A methionine on a strand of the S24 family peptidase from Arcobacter arenosus gives this site its character, offering a binder both a nonpolar side chain to lean on and a backbone to pair with. The binder here is a 121-residue nanobody.

Target sequence: MKLEYIDIFDDNKTKVLIIQRDLINDEEFNEKSLFALIVDGKSMQPKILDKEVIVVDLSQKIVLDEKIYVVHFEGKMWVKKYDETSQNFISINPEFSHLVYNKDEVHIVGKVLDISR

Starting nanobody: QVQLVESGGGSVQAGGSLRLSCAASGVTDIIYAMGWFRQAPGKQREFVAAISSFGGSTYYADSVKGRFTITRDNAKNTMYLQMDSLKPEDTAVYYCNAILLSDSGRFYKYWGQGTQVTVSS

Computed backbone of the complex, before any changes:
């Protein structure tokens, strides 16, 4: 499948990500509600690398423990993992552990799909 | 309807400063990124600067690095371009750009009307 994304590192040019469906490890996703984005930053390393292109399912708004989401708060978007025990969105990289948002503070944009490299 | 309104353009002597503003109104989708492009007479529109909603990171064309600063006030959906140490080659019409992400995962690009910046030697 082909997904367009905006390359913020290349003058906001539209680029194309080509994904083989069999590389998607998630058992359920809505192909009609997918978008791709290029990650800016290291807060989710080593799971998600700086400048990695990720795929987000906009249809998945109900948060599940240990799953990764794109969230929106005060005009900014972030990639975070949901921790059900604290009911917070957290960074995987411990250098960013101070950046924590309660689930009630953010808008859920969608779930990040687990894609084999 | 989505509208982008630029302001702050004008004439200035070389070495001077200007601050451009772009106010976004009618926005119901997420603003994924905003940016400035410019077009001088007889030239193609070129990238100047962008600010991403992803962490608020900023990006600049090499020709403006160190002289221009892009910022965003997310509460007002307004973007600014501080232009310092202006040169005659910065003379152009400056266009605000916004990239919105729809609830269906599609990106839509919107443009302002443009504001003239003239730098005289």

The structures and binding effects are all model predictions, so experiments could tell a different story. Numbering is sequential along each chain, with no antibody scheme applied.

At the start, the nanobody's CDR2 pairs with the backbone of that methionine, Met77, and sets its Phe54 among target Leu37, Val39, Asp40, Met77, Trp78 and Val79. CDR3 covers target Tyr5, Ile6, Asn12 and Phe35. Every change is in the nanobody, and each variant is compared with the parent sequence, meaning the best design so far.

## Variant 1: Phe107Tyr and Lys109Asn

Taken together, Phe107Tyr and Lys109Asn in CDR3 are predicted to disfavor binding strongly. Tyr107 keeps the ring's contacts with target Tyr5, Ile6 and Phe35 and adds a hydrogen bond to the Ala36 backbone. The shorter Asn109, however, loses lysine's bond to the target Asn12 backbone. That loss may matter, but the two effects cannot be separated. Neither change is kept.

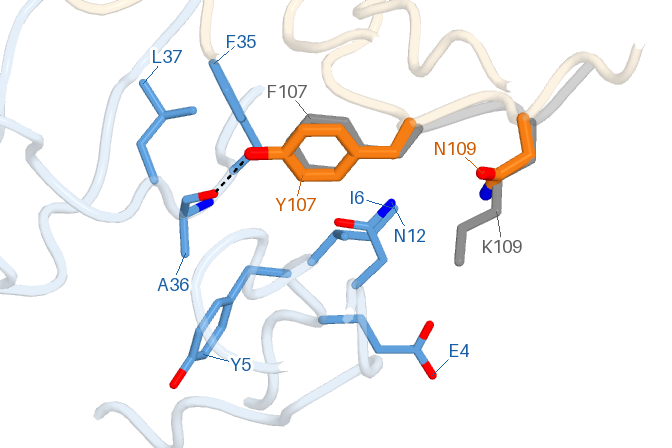
Phe107Tyr and Lys109Asn, with old side chains in gray, new ones in orange and target residues, including Ile6, Asn12, Phe35 and Ala36, in blue. Throughout, dashed lines are the polar contacts of just the one model drawn; the text goes by what most predictions agree on, which may be fewer bonds.

## Variant 2: Ile99Met

The predicted effect of Ile99Met on binding is a large reduction. In CDR3, isoleucine touches target Ile6 and Asn12. Methionine retains only Ile6, and binder Lys109 loses its bond to Asn12 as well. A compact, branched side chain probably fits here better than a long, flexible one.

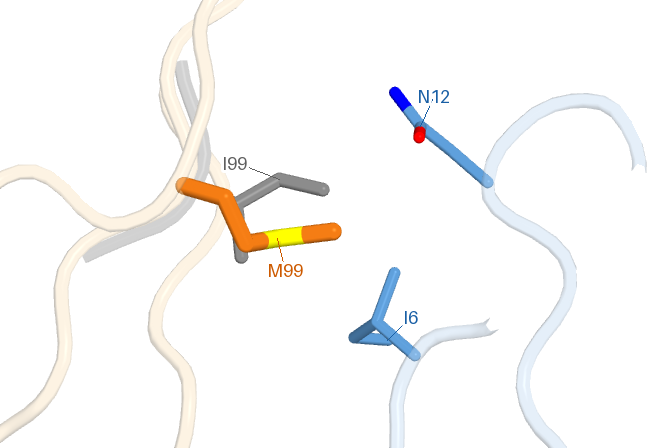
Ile99Met beside target Ile6 and Asn12.

## Variant 3: Phe107Val

Phe107Val gives a loss in predicted affinity. The phenylalanine spans target Tyr5, Ile6 and Phe35, whereas valine reaches only Ile6. New hydrogen bonds appear elsewhere, but they apparently do not make up for the smaller nonpolar footprint. The starting design remains the parent sequence.

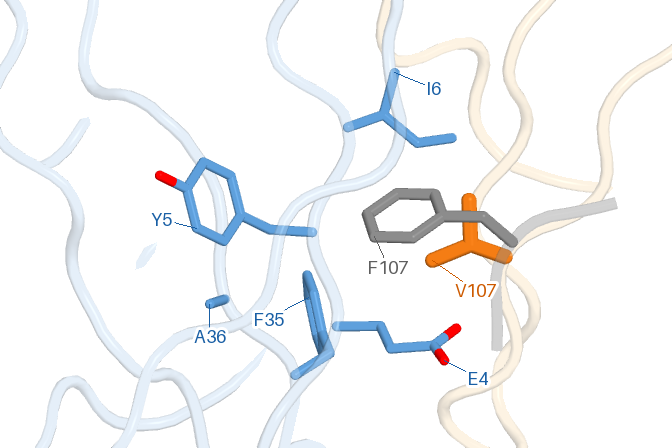
Phe107Val with target Tyr5, Ile6 and Phe35.

## Variant 4: Ala50Pro

With Ala50Pro, the modelled complex seems more tightly bound. This CDR2 alanine only grazes target Asn12, while proline rests against Phe9. Nearby hydrogen bonds rearrange: binder Tyr32 gains one to the target Ile38 backbone, and binder Ser52 replaces Ser57 as a partner of target Asp40. Proline may help both by adding nonpolar surface and by restraining the backbone. It is carried forward.

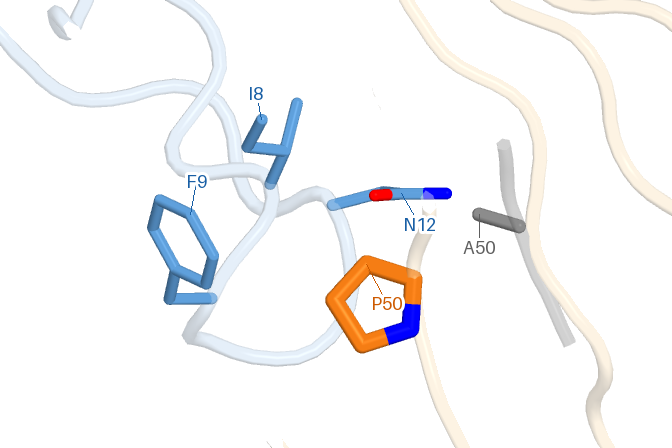
Ala50Pro with target Ile8, Phe9 and Asn12.

## Variant 5: Phe54Tyr and Ile99Gly

The binder is modified through Phe54Tyr and Ile99Gly, and its predicted affinity falls sharply. In the parent sequence, Phe54 occupies the patch around target Leu37 and Trp78, and Ile99 meets target Ile6 and Asn12. The variant cannot be placed reliably on the target, so its contacts are unknown. Disturbing both loops' nonpolar contacts at once is a plausible cause.

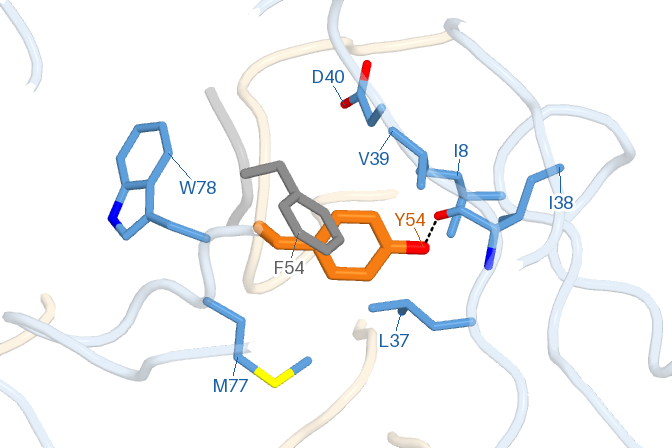
Phe54Tyr with target Leu37, Val39, Asp40, Met77 and Trp78.

## Variant 6: Tyr32Arg and Ser52Arg

Tyr32Arg with Ser52Arg is expected to bind much more loosely than the parent sequence. Tyr32 in CDR1 lies against target Ile8 and Leu37 and bonds to the Ile38 backbone, while Ser52 in CDR2 bonds to target Asp40. Arginine might seem a natural partner for that aspartate, but no dependable binding geometry emerges. The long, charged side chains may simply lack room.

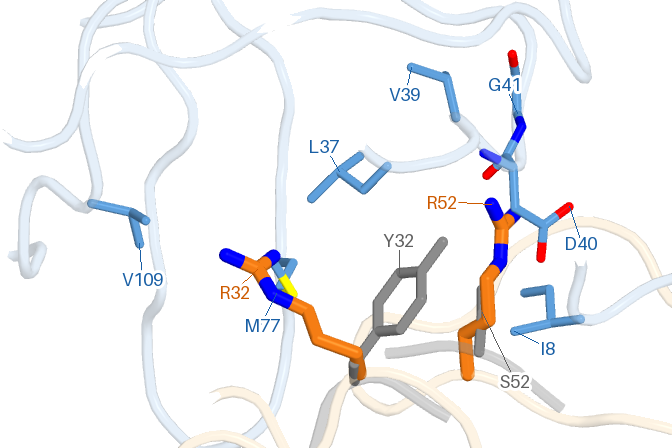
Tyr32Arg and Ser52Arg laid onto the parent sequence's pose, with target Ile8, Leu37, Asp40 and Met77.

## Variant 7: Ser53Leu

On its own, Ser53Leu is predicted to disfavor binding strongly. Both residues touch target Met77 and pair with its backbone, so the local contacts do not explain the result. The cost may be indirect: in the binder's CDR1, Ile30 leaves target His72, and Tyr32 loses target Ile8 and Ile38.

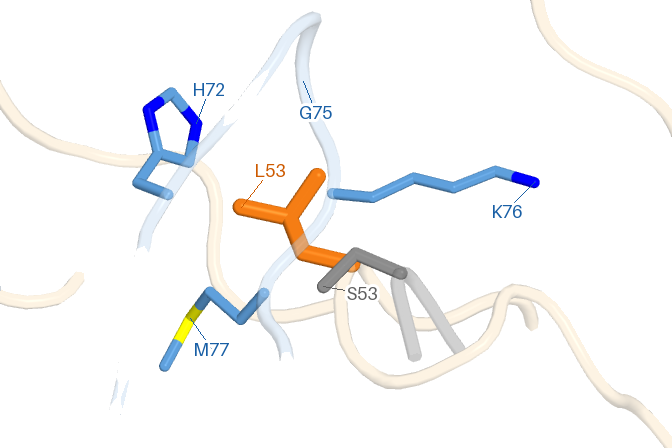
Ser53Leu with target His72, Gly75, Lys76 and Met77.

## Variant 8: Ser52Tyr

Judged against the parent sequence, Ser52Tyr brings a large reduction in computed binding. Tyrosine gives up serine's hydrogen bond to target Asp40 and bonds instead to Asn12 and the Ile8 backbone. Meanwhile, binder Ile30 loses target His72 and Met77, and binder Tyr32 loses Ile8. The bulky ring seems to make its contacts at its neighbors' expense.

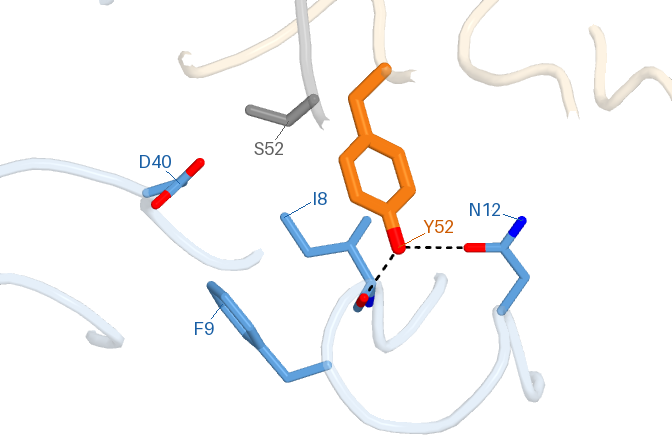
Ser52Tyr with target Ile8, Phe9, Asn12 and Asp40.

## Variant 9: Phe54Tyr

Phe54Tyr alone leads to a loss of predicted affinity. The ring stays in its patch but trades target Trp78 for Val39, and binder Tyr32 and Ser52 lose their hydrogen bonds to the target. A hydroxyl is probably awkward in these largely nonpolar surroundings. The drop is milder than in variant 5, suggesting that Ile99Gly adds to the damage there.

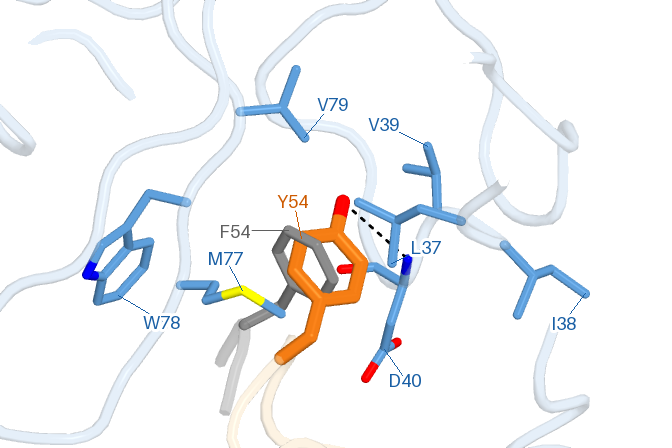
Phe54Tyr with target Leu37, Val39, Met77, Trp78 and Val79.

## Variant 10: Phe54Leu and Ile99Val

With Phe54Leu and Ile99Val, the modelled complex seems more loosely bound. Leu54 touches target Leu37, Val39 and Met77 but misses Asp40, Trp78 and Val79. Val99 keeps target Ile6 and loses Asn12. Both changes preserve hydrophobicity while shrinking the side chain, so incomplete filling at either position could be responsible.

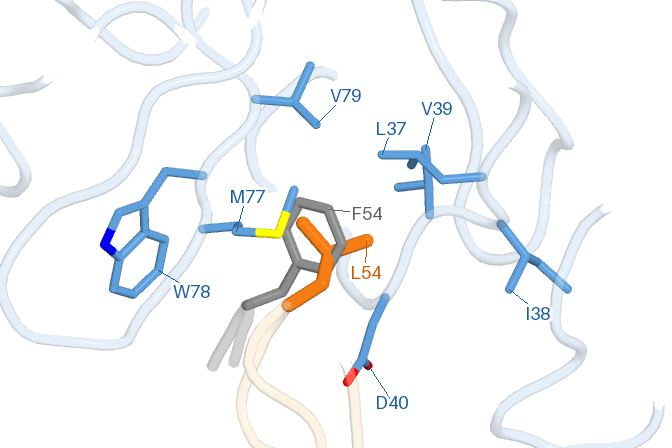
Phe54Leu with target Leu37, Val39, Met77, Trp78 and Val79.

## Variant 11: Ser102Ile and Lys109Gln

Ser102Ile and Lys109Gln modify CDR3, and predicted affinity rises. Ser102 has no lasting contact, and isoleucine only brushes target Leu58. Lys109 touches target Ile6 and bonds to the Asn12 backbone, whereas glutamine bonds to the Asn12 side chain. Amides pair well because each can donate and accept hydrogen bonds, although neither change is tested alone. Both join Pro50 in the parent sequence.

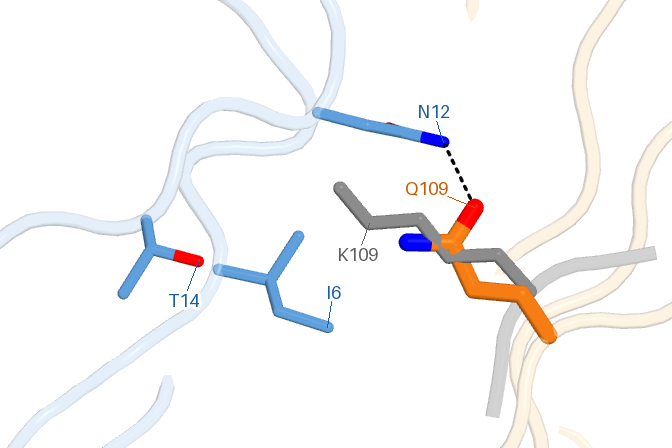
Lys109Gln with target Ile6, Asn12 and Thr14.

## Variant 12: Asp103Val

Asp103Val is expected to bind more loosely than the parent sequence. Either residue at this CDR3 position makes only glancing contact with target Leu58, so the contacts offer no explanation. Aspartate might better suit the solvent or the loop's shape.

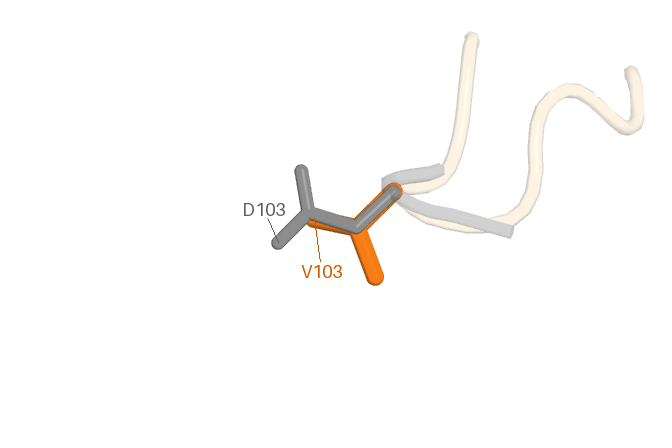
Asp103Val, with no target residue near enough to draw.

## Variant 13: Gly55Glu

Taken on its own, Gly55Glu is predicted to favor binding. This CDR2 glycine hardly reaches target Asp40 and Lys76. Glutamate lies against target Gly41 and Trp78 and hydrogen-bonds to the backbone of Lys42 and Ser43 and to the Ser43 side chain. A loop presenting backbone NH groups and a hydroxyl is a good home for a carboxylate, which likely explains the gain. Binder Ser57 also picks up a bond to target Asp50. Glu55 is carried forward.

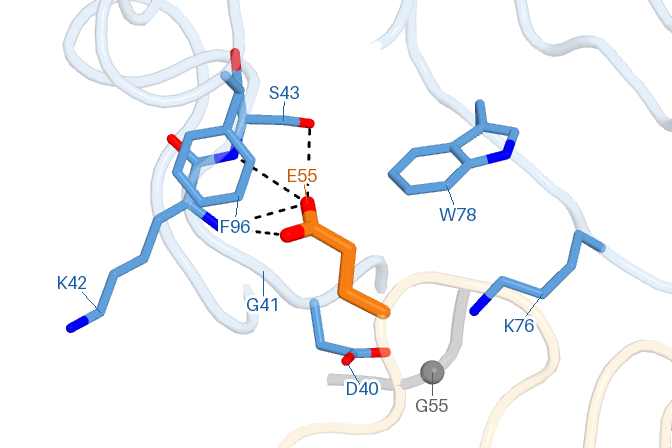
Gly55Glu with target Gly41, Lys42, Ser43 and Trp78.

## Variant 14: Ser57Asn

The effect of Ser57Asn on predicted binding is a reduction. In CDR2, serine bonds to target Asp40, Asp50 and the Gly41 backbone. Asparagine holds only Asp40, and binder Glu55 loses its bond to the target Ser43 side chain. The small hydroxyl seems to fit this network better than a longer amide.

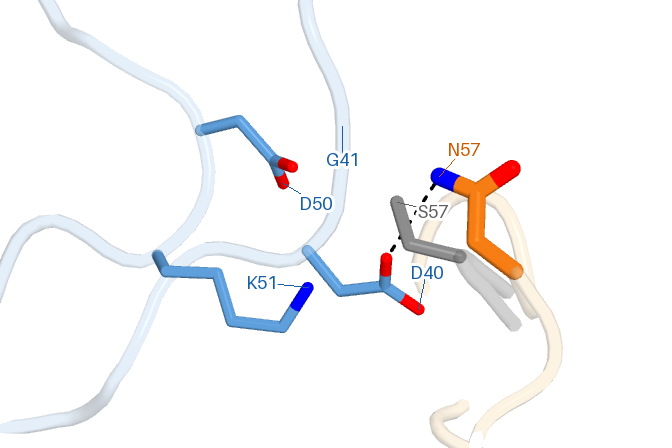
Ser57Asn with target Asp40, Gly41, Asp50 and Lys51.

## Variant 15: Gln109Tyr

Gln109Tyr produces a loss in predicted affinity. Tyrosine settles against target Ile6 but gives up the hydrogen bond to Asn12. Along with variant 1, this suggests that position 109 is most useful when it reaches that asparagine with a polar group.

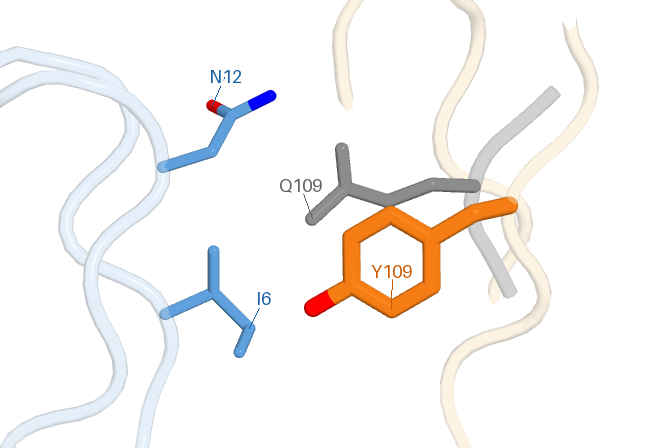
Gln109Tyr with target Ile6 and Asn12.

## Variant 16: Ile99Asn

With Ile99Asn, the computed complex seems more loosely bound. Isoleucine sits against target Ile6, while asparagine only skims Ile6, Ile8 and Asn12. Though similar in size, the polar amide is probably a poor substitute for a hydrocarbon surface.

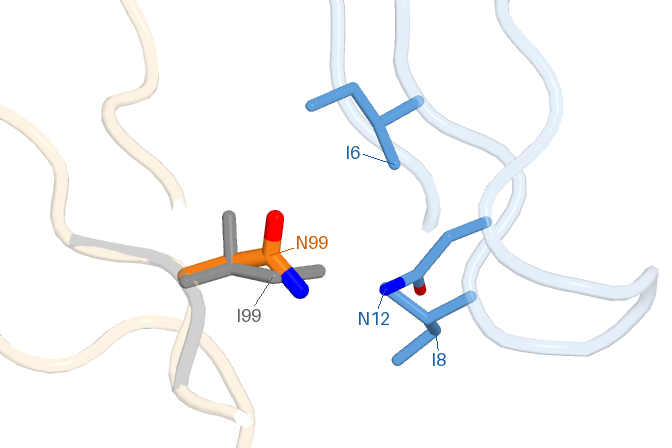
Ile99Asn with target Ile6, Ile8 and Asn12.

## Variant 17: Glu55Leu and Phe107Tyr

When the binder takes on Glu55Leu and Phe107Tyr, its predicted affinity falls steeply. Leu55 touches target Lys76 but cannot reproduce glutamate's bonds to Lys42 and Ser43. Tyr107 keeps target Ile6 and Phe35, adding Tyr5 and a bond to the Ala36 backbone. Losing the carboxylate is a likely cost, but both variants containing Tyr107 fare badly, so it may contribute too.

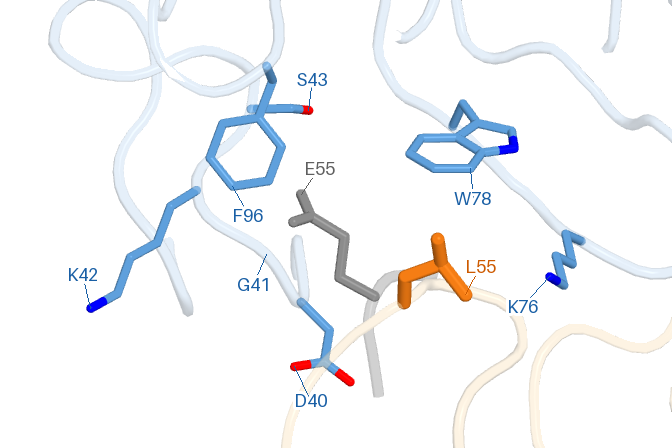
Glu55Leu with target Lys42, Ser43, Lys76 and Trp78.

## Variant 18: Asn97His

Asn97His is expected to bind far more loosely than the parent sequence. Both residues at this CDR3 position hydrogen-bond to target Asn12, so that contact does not explain the drop. The larger ring may shift the interface, since binder Phe37, Pro50 and Phe54 lose touch with target Asn12, Ile8 and Val70, respectively.

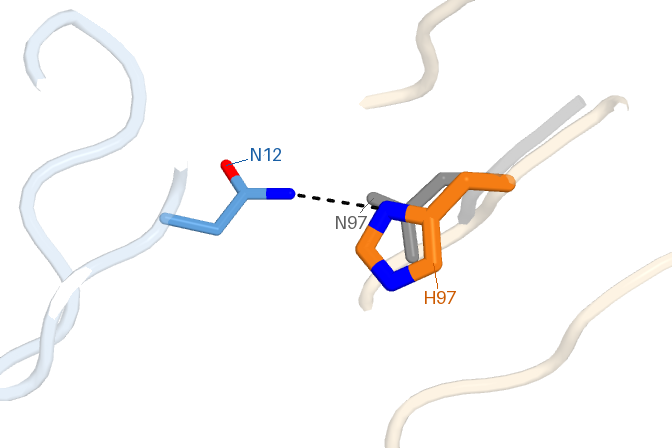
Asn97His beside target Asn12.

## What this target wants

The best design carries Ala50Pro, Gly55Glu, Ser102Ile and Lys109Gln. It is predicted to bind far better than the starting nanobody, and its interface is modelled with confidence.

Final sequence: QVQLVESGGGSVQAGGSLRLSCAASGVTDIIYAMGWFRQAPGKQREFVAPISSFEGSTYYADSVKGRFTITRDNAKNTMYLQMDSLKPEDTAVYYCNAILLIDSGRFYQYWGQGTQVTVSS

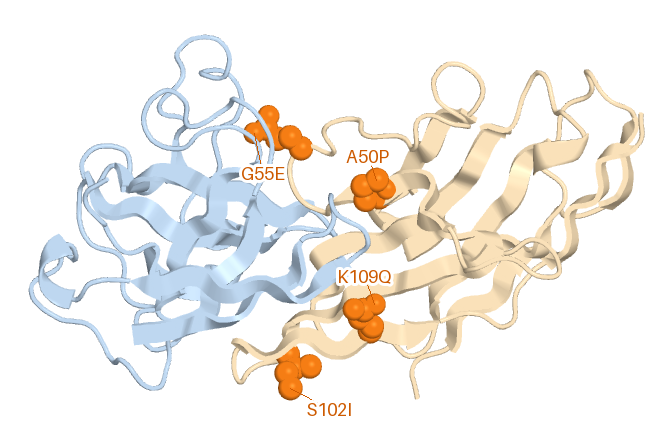
The whole final complex, with the target in pale blue, the binder in pale orange and side chains that differ from the start as orange spheres.

The predictions favor closely fitted nonpolar side chains on two patches. Binder Phe54 fills the one around target Leu37, Met77, Trp78 and Val79, while the branched Ile99 and aromatic Phe107 cover the one formed by target Ile6 and Phe35. Binder Pro50 and Tyr32 add packing around target Ile8.

For polar contacts, they favor a carboxylate at binder position 55 facing target Lys42 and Ser43, small hydroxyls at 52 and 57 beside target Asp40, and amides at 97 and 109 that reach target Asn12.

They argue against extra bulk at binder positions 52, 53, 57 and 97, a hydroxyl on the ring at 54, a small side chain at 107, and longer or polar replacements at 99. Binder Asp103 is also preferred to valine, for no visible reason. Judge any new hydrogen bond by what it displaces, since several variants gain one and still lose predicted affinity.